# A minibinder against a Spiroplasma DNA glycosylase

The surface covered by the binder was a patch of strands and flanking loops on the putative 3-methyladenine DNA glycosylase from Spiroplasma. It presented aliphatic and aromatic side chains interspersed with charged ones. All statements about binding here, structures and outcomes alike, came from computation rather than measurement.

Target sequence: MQNAVVVARELLGKYLVRIINGKKIVCKIIETEAYDGPDDDANHGFNNNRSSRNKTLFWKGGFAHVFLIYGMYYCFNIVTDKTDYPSAVLLRAGEIIIDETVPGFVSTPRLANGPGKLSRYLKITKADDGHALLESSVLYLVEDIVLPTIDITTTSRVNIEYATNFKLKPYRFYITDHKAVSKK

Starting minibinder, 67 residues: DIIKEILRLVKKARGKLGKDKANKFVVYFKKSKDGKSITLNAYERDGKQWKPMSNEDFLEYLKKLLQ

A model of the two together, with the target as the first chain:
Amino acid sequence: MQNAVVVARELLGKYLVRIINGKKIVCKIIETEAYDGPDDDANHGFNNNRSSRNKTLFWKGGFAHVFLIYGMYYCFNIVTDKTDYPSAVLLRAGEIIIDETVPGFVSTPRLANGPGKLSRYLKITKADDGHALLESSVLYLVEDIVLPTIDITTTSRVNIEYATNFKLKPYRFYITDHKAVSKK
Amino acid sequence: DIIKEILRLVKKARGKLGKDKANKFVVYFKKSKDGKSITLNAYERDGKQWKPMSNEDFLEYLKKLLQ
Repeated sequence: MQNAVVVARELLGKYLVRIINGKKIVCKIIETEAYDGPDDDANHGFNNNRSSRNKTLFWKGGFAHVFLIYGMYYCFNIVTDKTDYPSAVLLRAGEIIIDETVPGFVSTPRLANGPGKLSRYLKITKADDGHALLESSVLYLVEDIVLPTIDITTTSRVNIEYATNFKLKPYRFYITDHKAVSKK
Repeated sequence: DIIKEILRLVKKARGKLGKDKANKFVVYFKKSKDGKSITLNAYERDGKQWKPMSNEDFLEYLKKLLQ
């Protein structure tokens, strides 16, 4: 798995698939944020600080890193880079394309247009932390055979007002003008 | 084989059609857990819903889309 900034851009338009009782939920990735290394003061791995909460963040790329925020919301991240380098991509928004668990499912842009909403829709909990996303049969990444051309908007990250040196880094990426984007 | 023709037509559709039409289908490979087989997963947009399609139906869908 490559650097978090590269992966954050490359994940746009790819699918995260959740299998529940043999039924698929297919989520197109619309908005991502990169958290890159021990120098990133918005990153939970800042200064290589390790805790019970962030162990997976230091794994090699390709694993899910899931943590609870404010006691209410799970954030779903994909670990990037090499072992012992704390970096990940946060999935901030997705478009639920298919939900076989809902008869007559109608896709709307508000179903997963925020990191908490995305995780809740896919029924992601802390039990999914450490999940191998490239080898799993129940929670996995796939891409379209030939991705459509997409335009990417690059901005600073959201809700990191406490950060200083990395606060303005252009580490937030989303599909331009997509209605599922969490914050424009 | 049918997969090769599907790949050719998907590439053509994504390259030639406007975003509205090129984004009316979703298609990806899923490799089996044991690594020994690959399945194609294809869906077409039908109004606000996505309809799963067999390989044969998807091939015919792509042919019609590109007429």

In the starting model, the binder's first strand ran alongside target Asp144 and Ile145 and laid side chains against target Tyr15, Ile97, Tyr140 and Val142. Its first helix met target Ile145, Val146 and Pro148, together with the loop that followed, while its second and third strands reached target Lys24, Ile97 and Ile98. A script made each candidate by mutating the incumbent, the best design up to that point.

## The first strand and its neighbours

Candidate 1 combined R14V, Y28R and K30E and was predicted to be deleterious. Binder Arg14 had formed a salt bridge with target Asp144, Tyr28 had rested against target Tyr15 and Val142, and Lys30 had hydrogen-bonded to the backbone of target Ser136. The mutant could not be placed reliably. Losing an ion pair and putting a charge on a largely nonpolar patch were both plausible costs, but could not be separated.

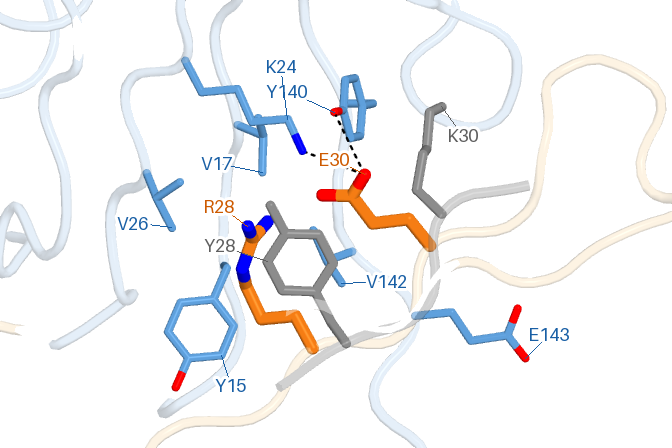
Y28R and K30E near target Tyr15, Tyr140 and Val142, with old side chains gray, new ones orange and target residues blue. In every panel, a dashed line is a polar contact in that particular model; a bond that most other predictions lack is treated as absent in the text.

Candidate 2, with F29W and K48R, left the modelled interaction about as strong as before. Binder Trp29 lay against target Ile145, as phenylalanine had, and added a main-chain hydrogen bond with target Glu143. In a binder loop, Arg48 kept the contact with target Val106 but lost a main-chain bond to Ser107. These exchanges brought no clear advantage, and the starting design remained the incumbent.

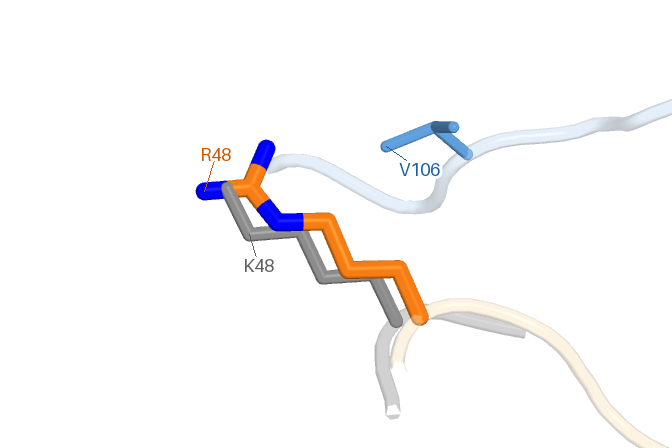
K48R beside target Val106.

With K11W, V26Y and V27K in candidate 3, the modelled interaction got weaker. Binder Lys11 had only grazed the target, but binder Val26 had sat against target Tyr15 and Ile97, and Val27 had both touched target Ile145 and paired with its backbone. No dependable pose emerged. Valine favors strand geometry, so replacing two in succession may have disturbed that pairing.

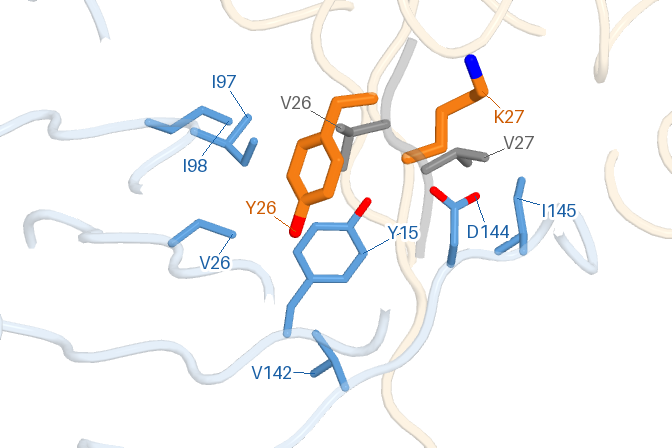
V26Y and V27K among target Tyr15, Ile97, Asp144 and Ile145.

F29Y and Y43N, paired in candidate 4, were predicted to be deleterious. Binder Phe29 had covered target Ile145, and Tyr43, on the second strand, had covered target Ile98. Both mutations offered a more polar group to an isoleucine, which has no side-chain hydrogen bonds to give in return. That reading remained an inference, because the new binding geometry was uncertain.

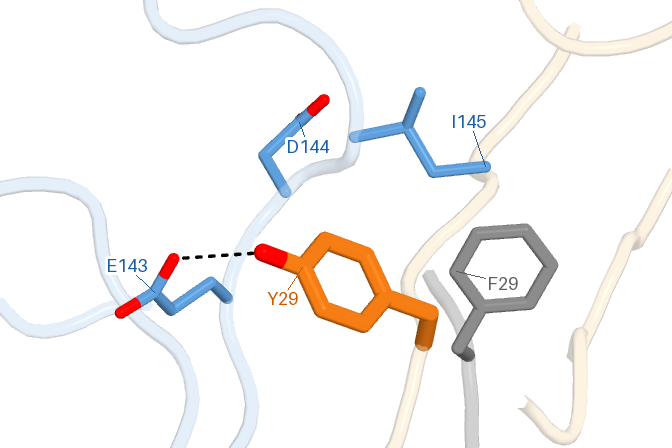
F29Y next to target Glu143, Asp144 and Ile145.

Candidate 5 carried L7I alone, a change predicted to be neutral. From the binder's first helix, either isomer reached target Ile145. Elsewhere, binder Tyr28 gained a contact with target Val26, while Arg14 left target Pro148 and Val27 lost its main-chain bond with target Ile145. The position appeared to tolerate a change in branching, but the mutation was not kept.

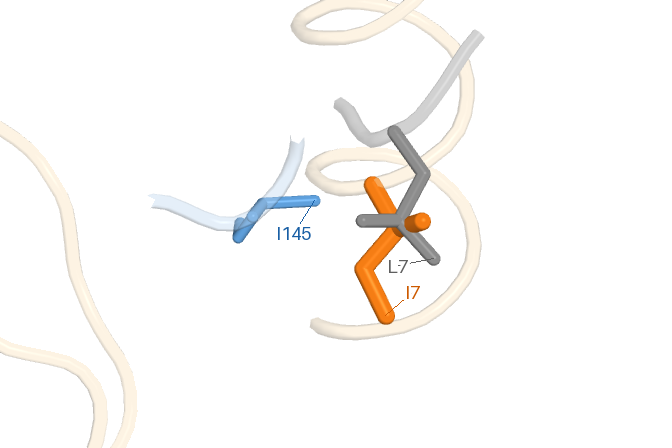
L7I beside target Ile145.

The modelled interaction weakened when candidate 6 introduced V10L and L40E. Binder Val10, in the first helix, had touched target Val146, and Leu40, on the second strand, had just reached target Ile145. No trustworthy placement was found for the mutant. A carboxylate in these nonpolar surroundings could have harmed the interface or the binder's own fold, although the larger Leu10 might also have contributed.

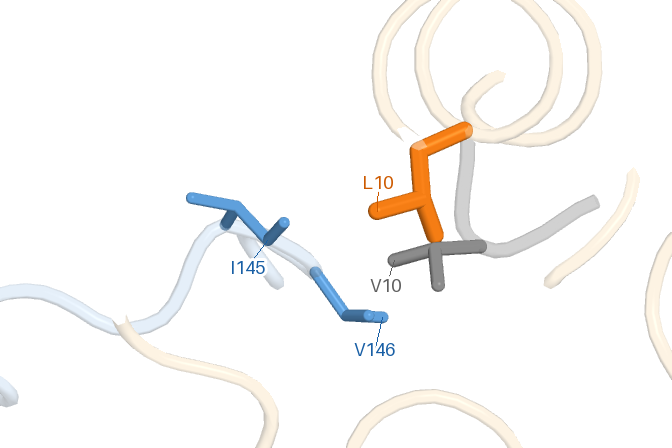
V10L near target Ile145 and Val146.

Candidate 7 brought together Y28Q, K48S and Q49H, and the set was predicted to be deleterious. It removed the binder ring that had lain on target Tyr15 and Val142, as well as the lysine chain that had lain along target Val106. Binder Gln49 had merely brushed target Gly104 and Phe105. The loss of nonpolar surface was a reasonable explanation, though there was no reliable complex to check it against.

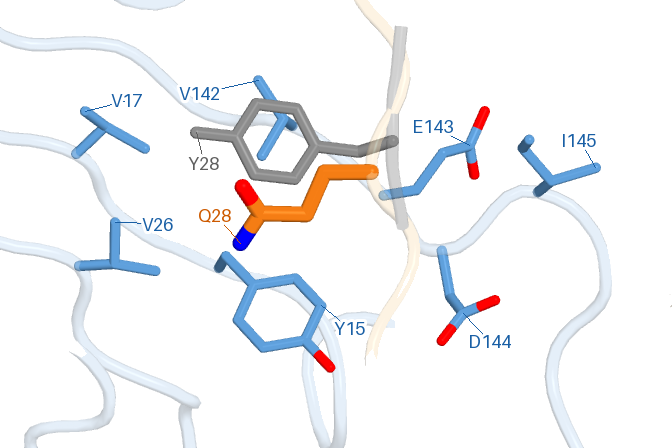
Y28Q among target Tyr15, Val17, Val26 and Val142.

## The helices and the outer loops

In candidate 8, the single mutation K21I made the modelled interaction far stronger. Lys21, in the binder's second helix, had made no consistent contact, whereas Ile21 settled against target Val146. A branched hydrocarbon suits an exposed valine, since each shields the other from water. Meanwhile, binder Leu7 and Val10 lost their contacts with target Ile145 and Val146, and Arg14 lost its salt bridge to target Asp144. The large gain may therefore have involved a shift in how the helices sat. This candidate became the incumbent.

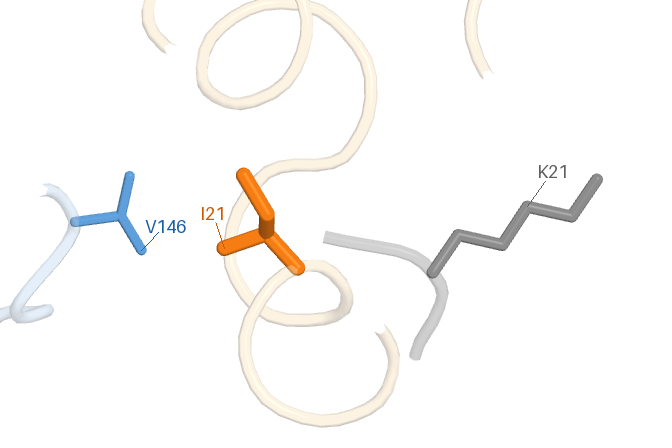
K21I beside target Val146, with the old binder laid onto the new pose.

Candidate 9, bearing L7F, Y43A and K48E, was predicted to be strongly deleterious. In the incumbent, binder Tyr43 had touched target Ile98 and hydrogen-bonded to target Glu100, Lys48 had met target Val106, and Leu7 had lacked a steady partner. The mutant's position was unresolved. Alanine could perform neither role of the tyrosine, but the charge reversal and the added bulk in the helix were also suspects.

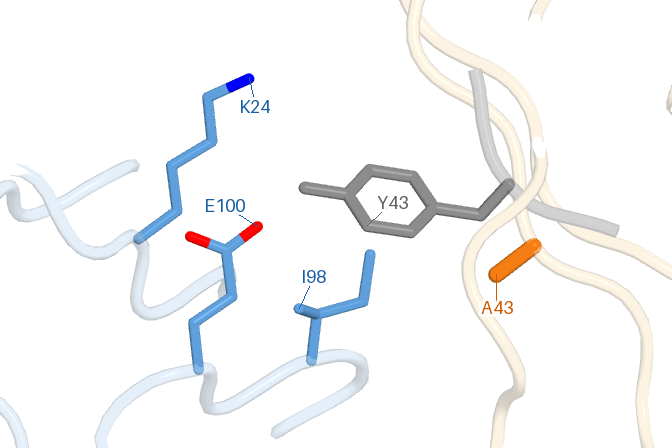
Y43A near target Lys24, Ile98 and Glu100.

Q49N, the only mutation in candidate 10, was predicted to be neutral. On the binder's third strand, Gln49 had leaned on target Gly104; the shorter Asn49 instead touched target Phe105 and hydrogen-bonded to its backbone. One loop contact seemed about as useful as the other, and glutamine stayed.

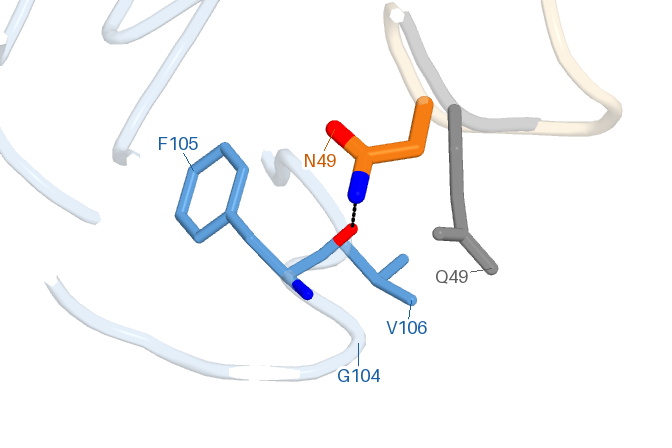
Q49N alongside target Gly104, Phe105 and Val106.

Candidate 11 introduced G18R and K33S, and the modelled interaction got stronger. Binder Gly18 had made no steady contact, while Arg18 came lightly against target Ile145, Val146 and Leu147. In a binder loop, Ser33 met target Glu135 where lysine had met Ser137. These modest contacts did not clearly explain the gain, although replacing a flexible glycine may have steadied the second helix. Both mutations were carried forward in the new incumbent.

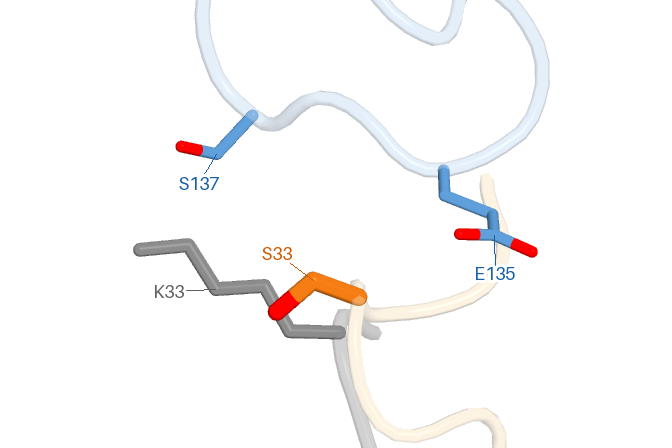
K33S near target Glu135 and Ser137.

## The face of the sheet and its surroundings

Taken together, F29K, N41D and W50L in candidate 12 were predicted to be neutral. Binder Asp41 formed a salt bridge with target Lys24, which asparagine had scarcely reached. Lys29 only skimmed target Ile145, where phenylalanine had rested, and Leu50 kept the tryptophan's contacts with target Ile97 and Ile98. Binder Lys30 lost its bond to target Ser136 and approached the like charge of target Lys24. Gains and losses may have cancelled, and the incumbent stood.

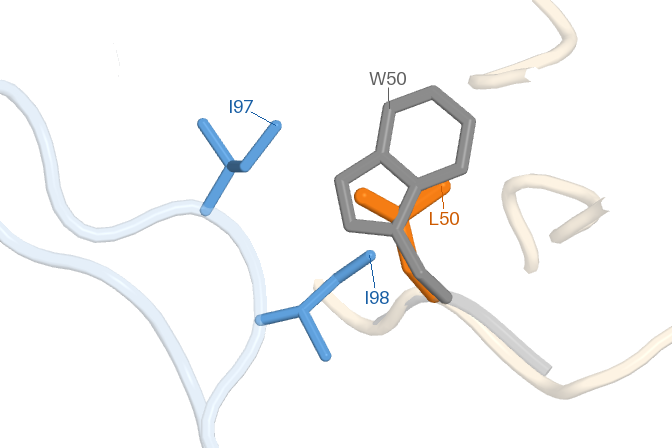
W50L against target Ile97 and Ile98.

Candidate 13 made the mutations R18K, S33Q and K48R, with no appreciable change in the modelled interaction. Binder Lys18 and its neighbour Leu17 contacted target Val146, while Gln33 and Arg48 retained their predecessors' target partners, Glu135 and Val106. Each replacement preserved charge or polarity, which probably accounted for the tolerance. None was retained.

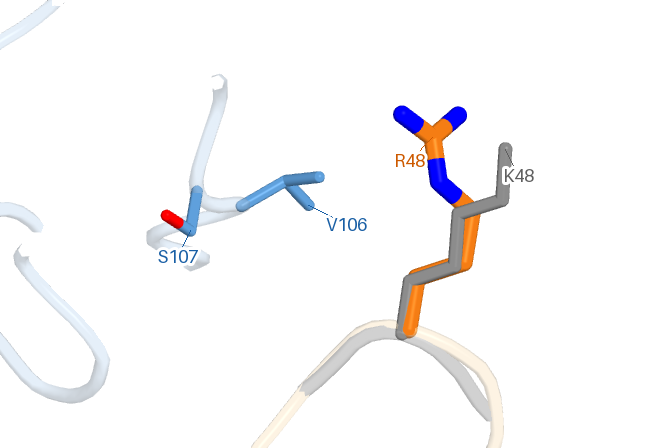
K48R near target Val106 and Ser107.

For candidate 14, I3V, the prediction was again neutral. Neither residue at this position in the binder's first helix engaged the target consistently, so the missing methyl group presumably mattered little to the interface. The incumbent was unchanged.

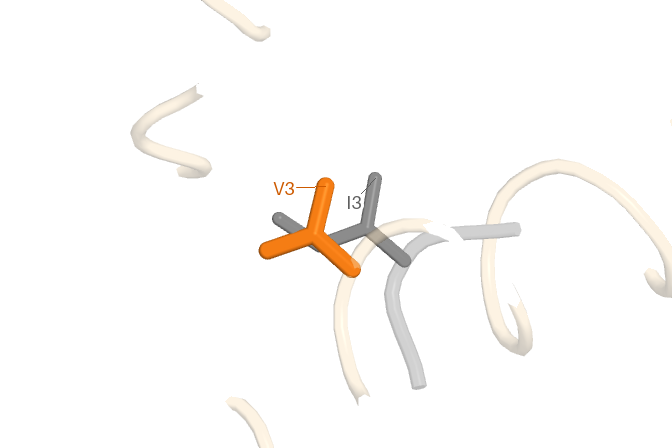
I3V, with no target residue close enough to be drawn.

V27N and K48E weakened the modelled interaction in candidate 15. Binder Asn27 preserved the backbone bonds to target Asp144 and Ile145, and Glu48 still lay along target Val106. Binder Leu40 gained a contact with target Ile145, but Ile21 lost its hold on target Val146. That loss, a polar amide against target Ile145, or the reversed charge could each have been responsible. Both mutations were dropped.

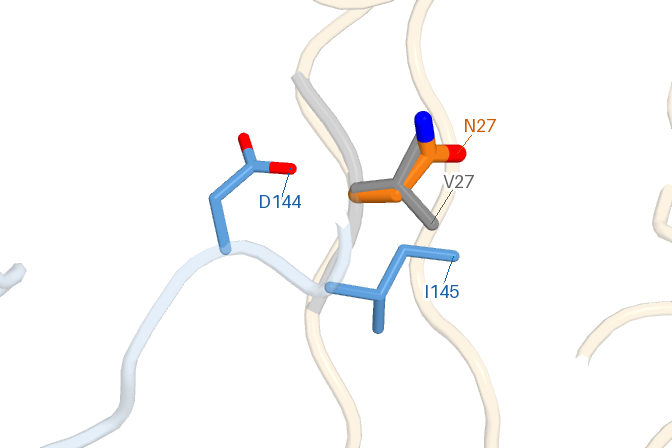
V27N beside target Asp144 and Ile145.

Candidate 16 combined Y28L, F29K and N41D and was predicted to be beneficial. Binder Leu28 kept the tyrosine's contacts with target Tyr15 and Val142, and exchanged target Val17 for Val26 and Asp144. Binder Lys29 still touched target Ile145 and added both a salt bridge and a main-chain hydrogen bond with target Glu143. Binder Asp41 again paired with target Lys24. Elsewhere, binder Arg18, Leu40 and Gln49 gained contacts, while binder Val26, Lys30 and Tyr43 lost some.

Lysine plausibly suited position 29 because its hydrocarbon stem could cover an isoleucine while its tip reached a glutamate. It had not done so in candidate 12, which suggested that the other substitutions mattered. All three mutations passed into the new incumbent.

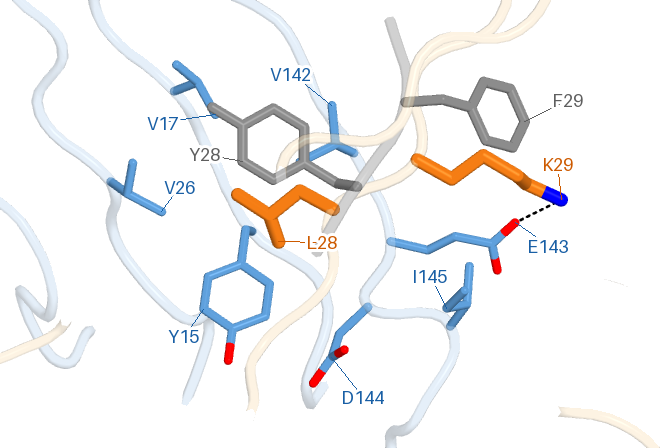
Y28L and F29K among target Tyr15, Val26, Val142, Glu143 and Ile145.

Candidate 17 carried W50L alone, and the modelled interaction got weaker. On the binder's third strand, leucine still reached target Ile97 and Ile98. However, binder Arg18 lost contact with target Val146 and Pro148, and binder Val26 with target Tyr15. The broad indole may have helped to seat the whole binder, with the cost of its removal offset in candidate 12 by the accompanying mutations. Tryptophan was kept.

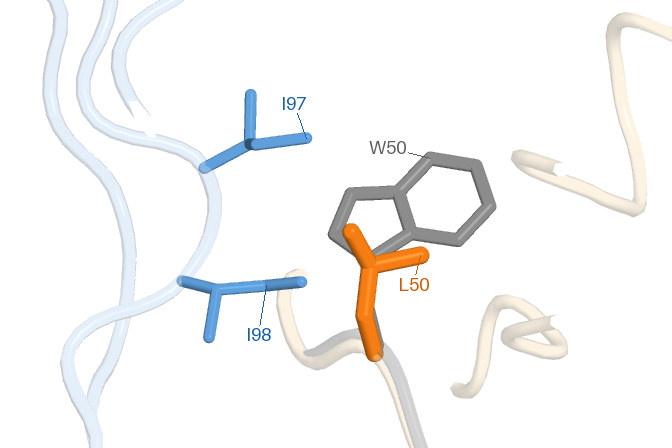
W50L next to target Ile97 and Ile98.

## The interface as a whole

Candidate 16 was the best design overall, with a confidently modelled interface and a predicted interaction far stronger than that of the starting design. It carried G18R, K21I, Y28L, F29K, K33S and N41D.

Final sequence: DIIKEILRLVKKARGKLRKDIANKFVVLKKKSSDGKSITLDAYERDGKQWKPMSNEDFLEYLKKLLQ

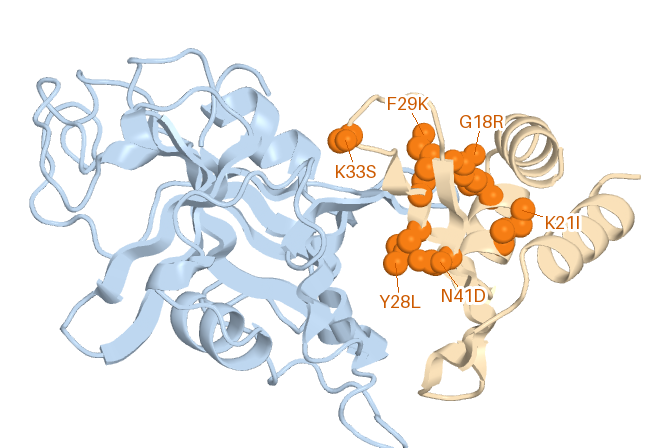
The whole final complex, with the target pale blue, the binder pale orange and the side chains that differ from the start as orange spheres.

The predictions favored a binder that paired its first strand with the target backbone from Glu143 to Ile145 and surrounded target Ile145 and Val146 with nonpolar side chains. Binder Ile21 provided the only gain traced to a single mutation, and Leu7, Val10, Val27 and Leu40 completed that cover. In the final model, binder Arg18 also hydrogen-bonded to the backbone of this target loop, although lysine appeared tolerable there.

Across the sheet, the favored binder residues were the hydrophobic Val26 and Leu28 against target Tyr15, and the aromatic Tyr43 and Trp50 over the target's Ile97 and Ile98 patch. Complementary charges, binder Lys29 for target Glu143 and binder Asp41 for target Lys24, were favored in combination with Leu28 and Trp50.

The predictions argued against shrinking binder Trp50 to leucine. Less certainly, because these changes came in groups, they disfavored polar or charged replacements at binder positions 27, 28 and 40, small residues at 43, and glutamate at 48.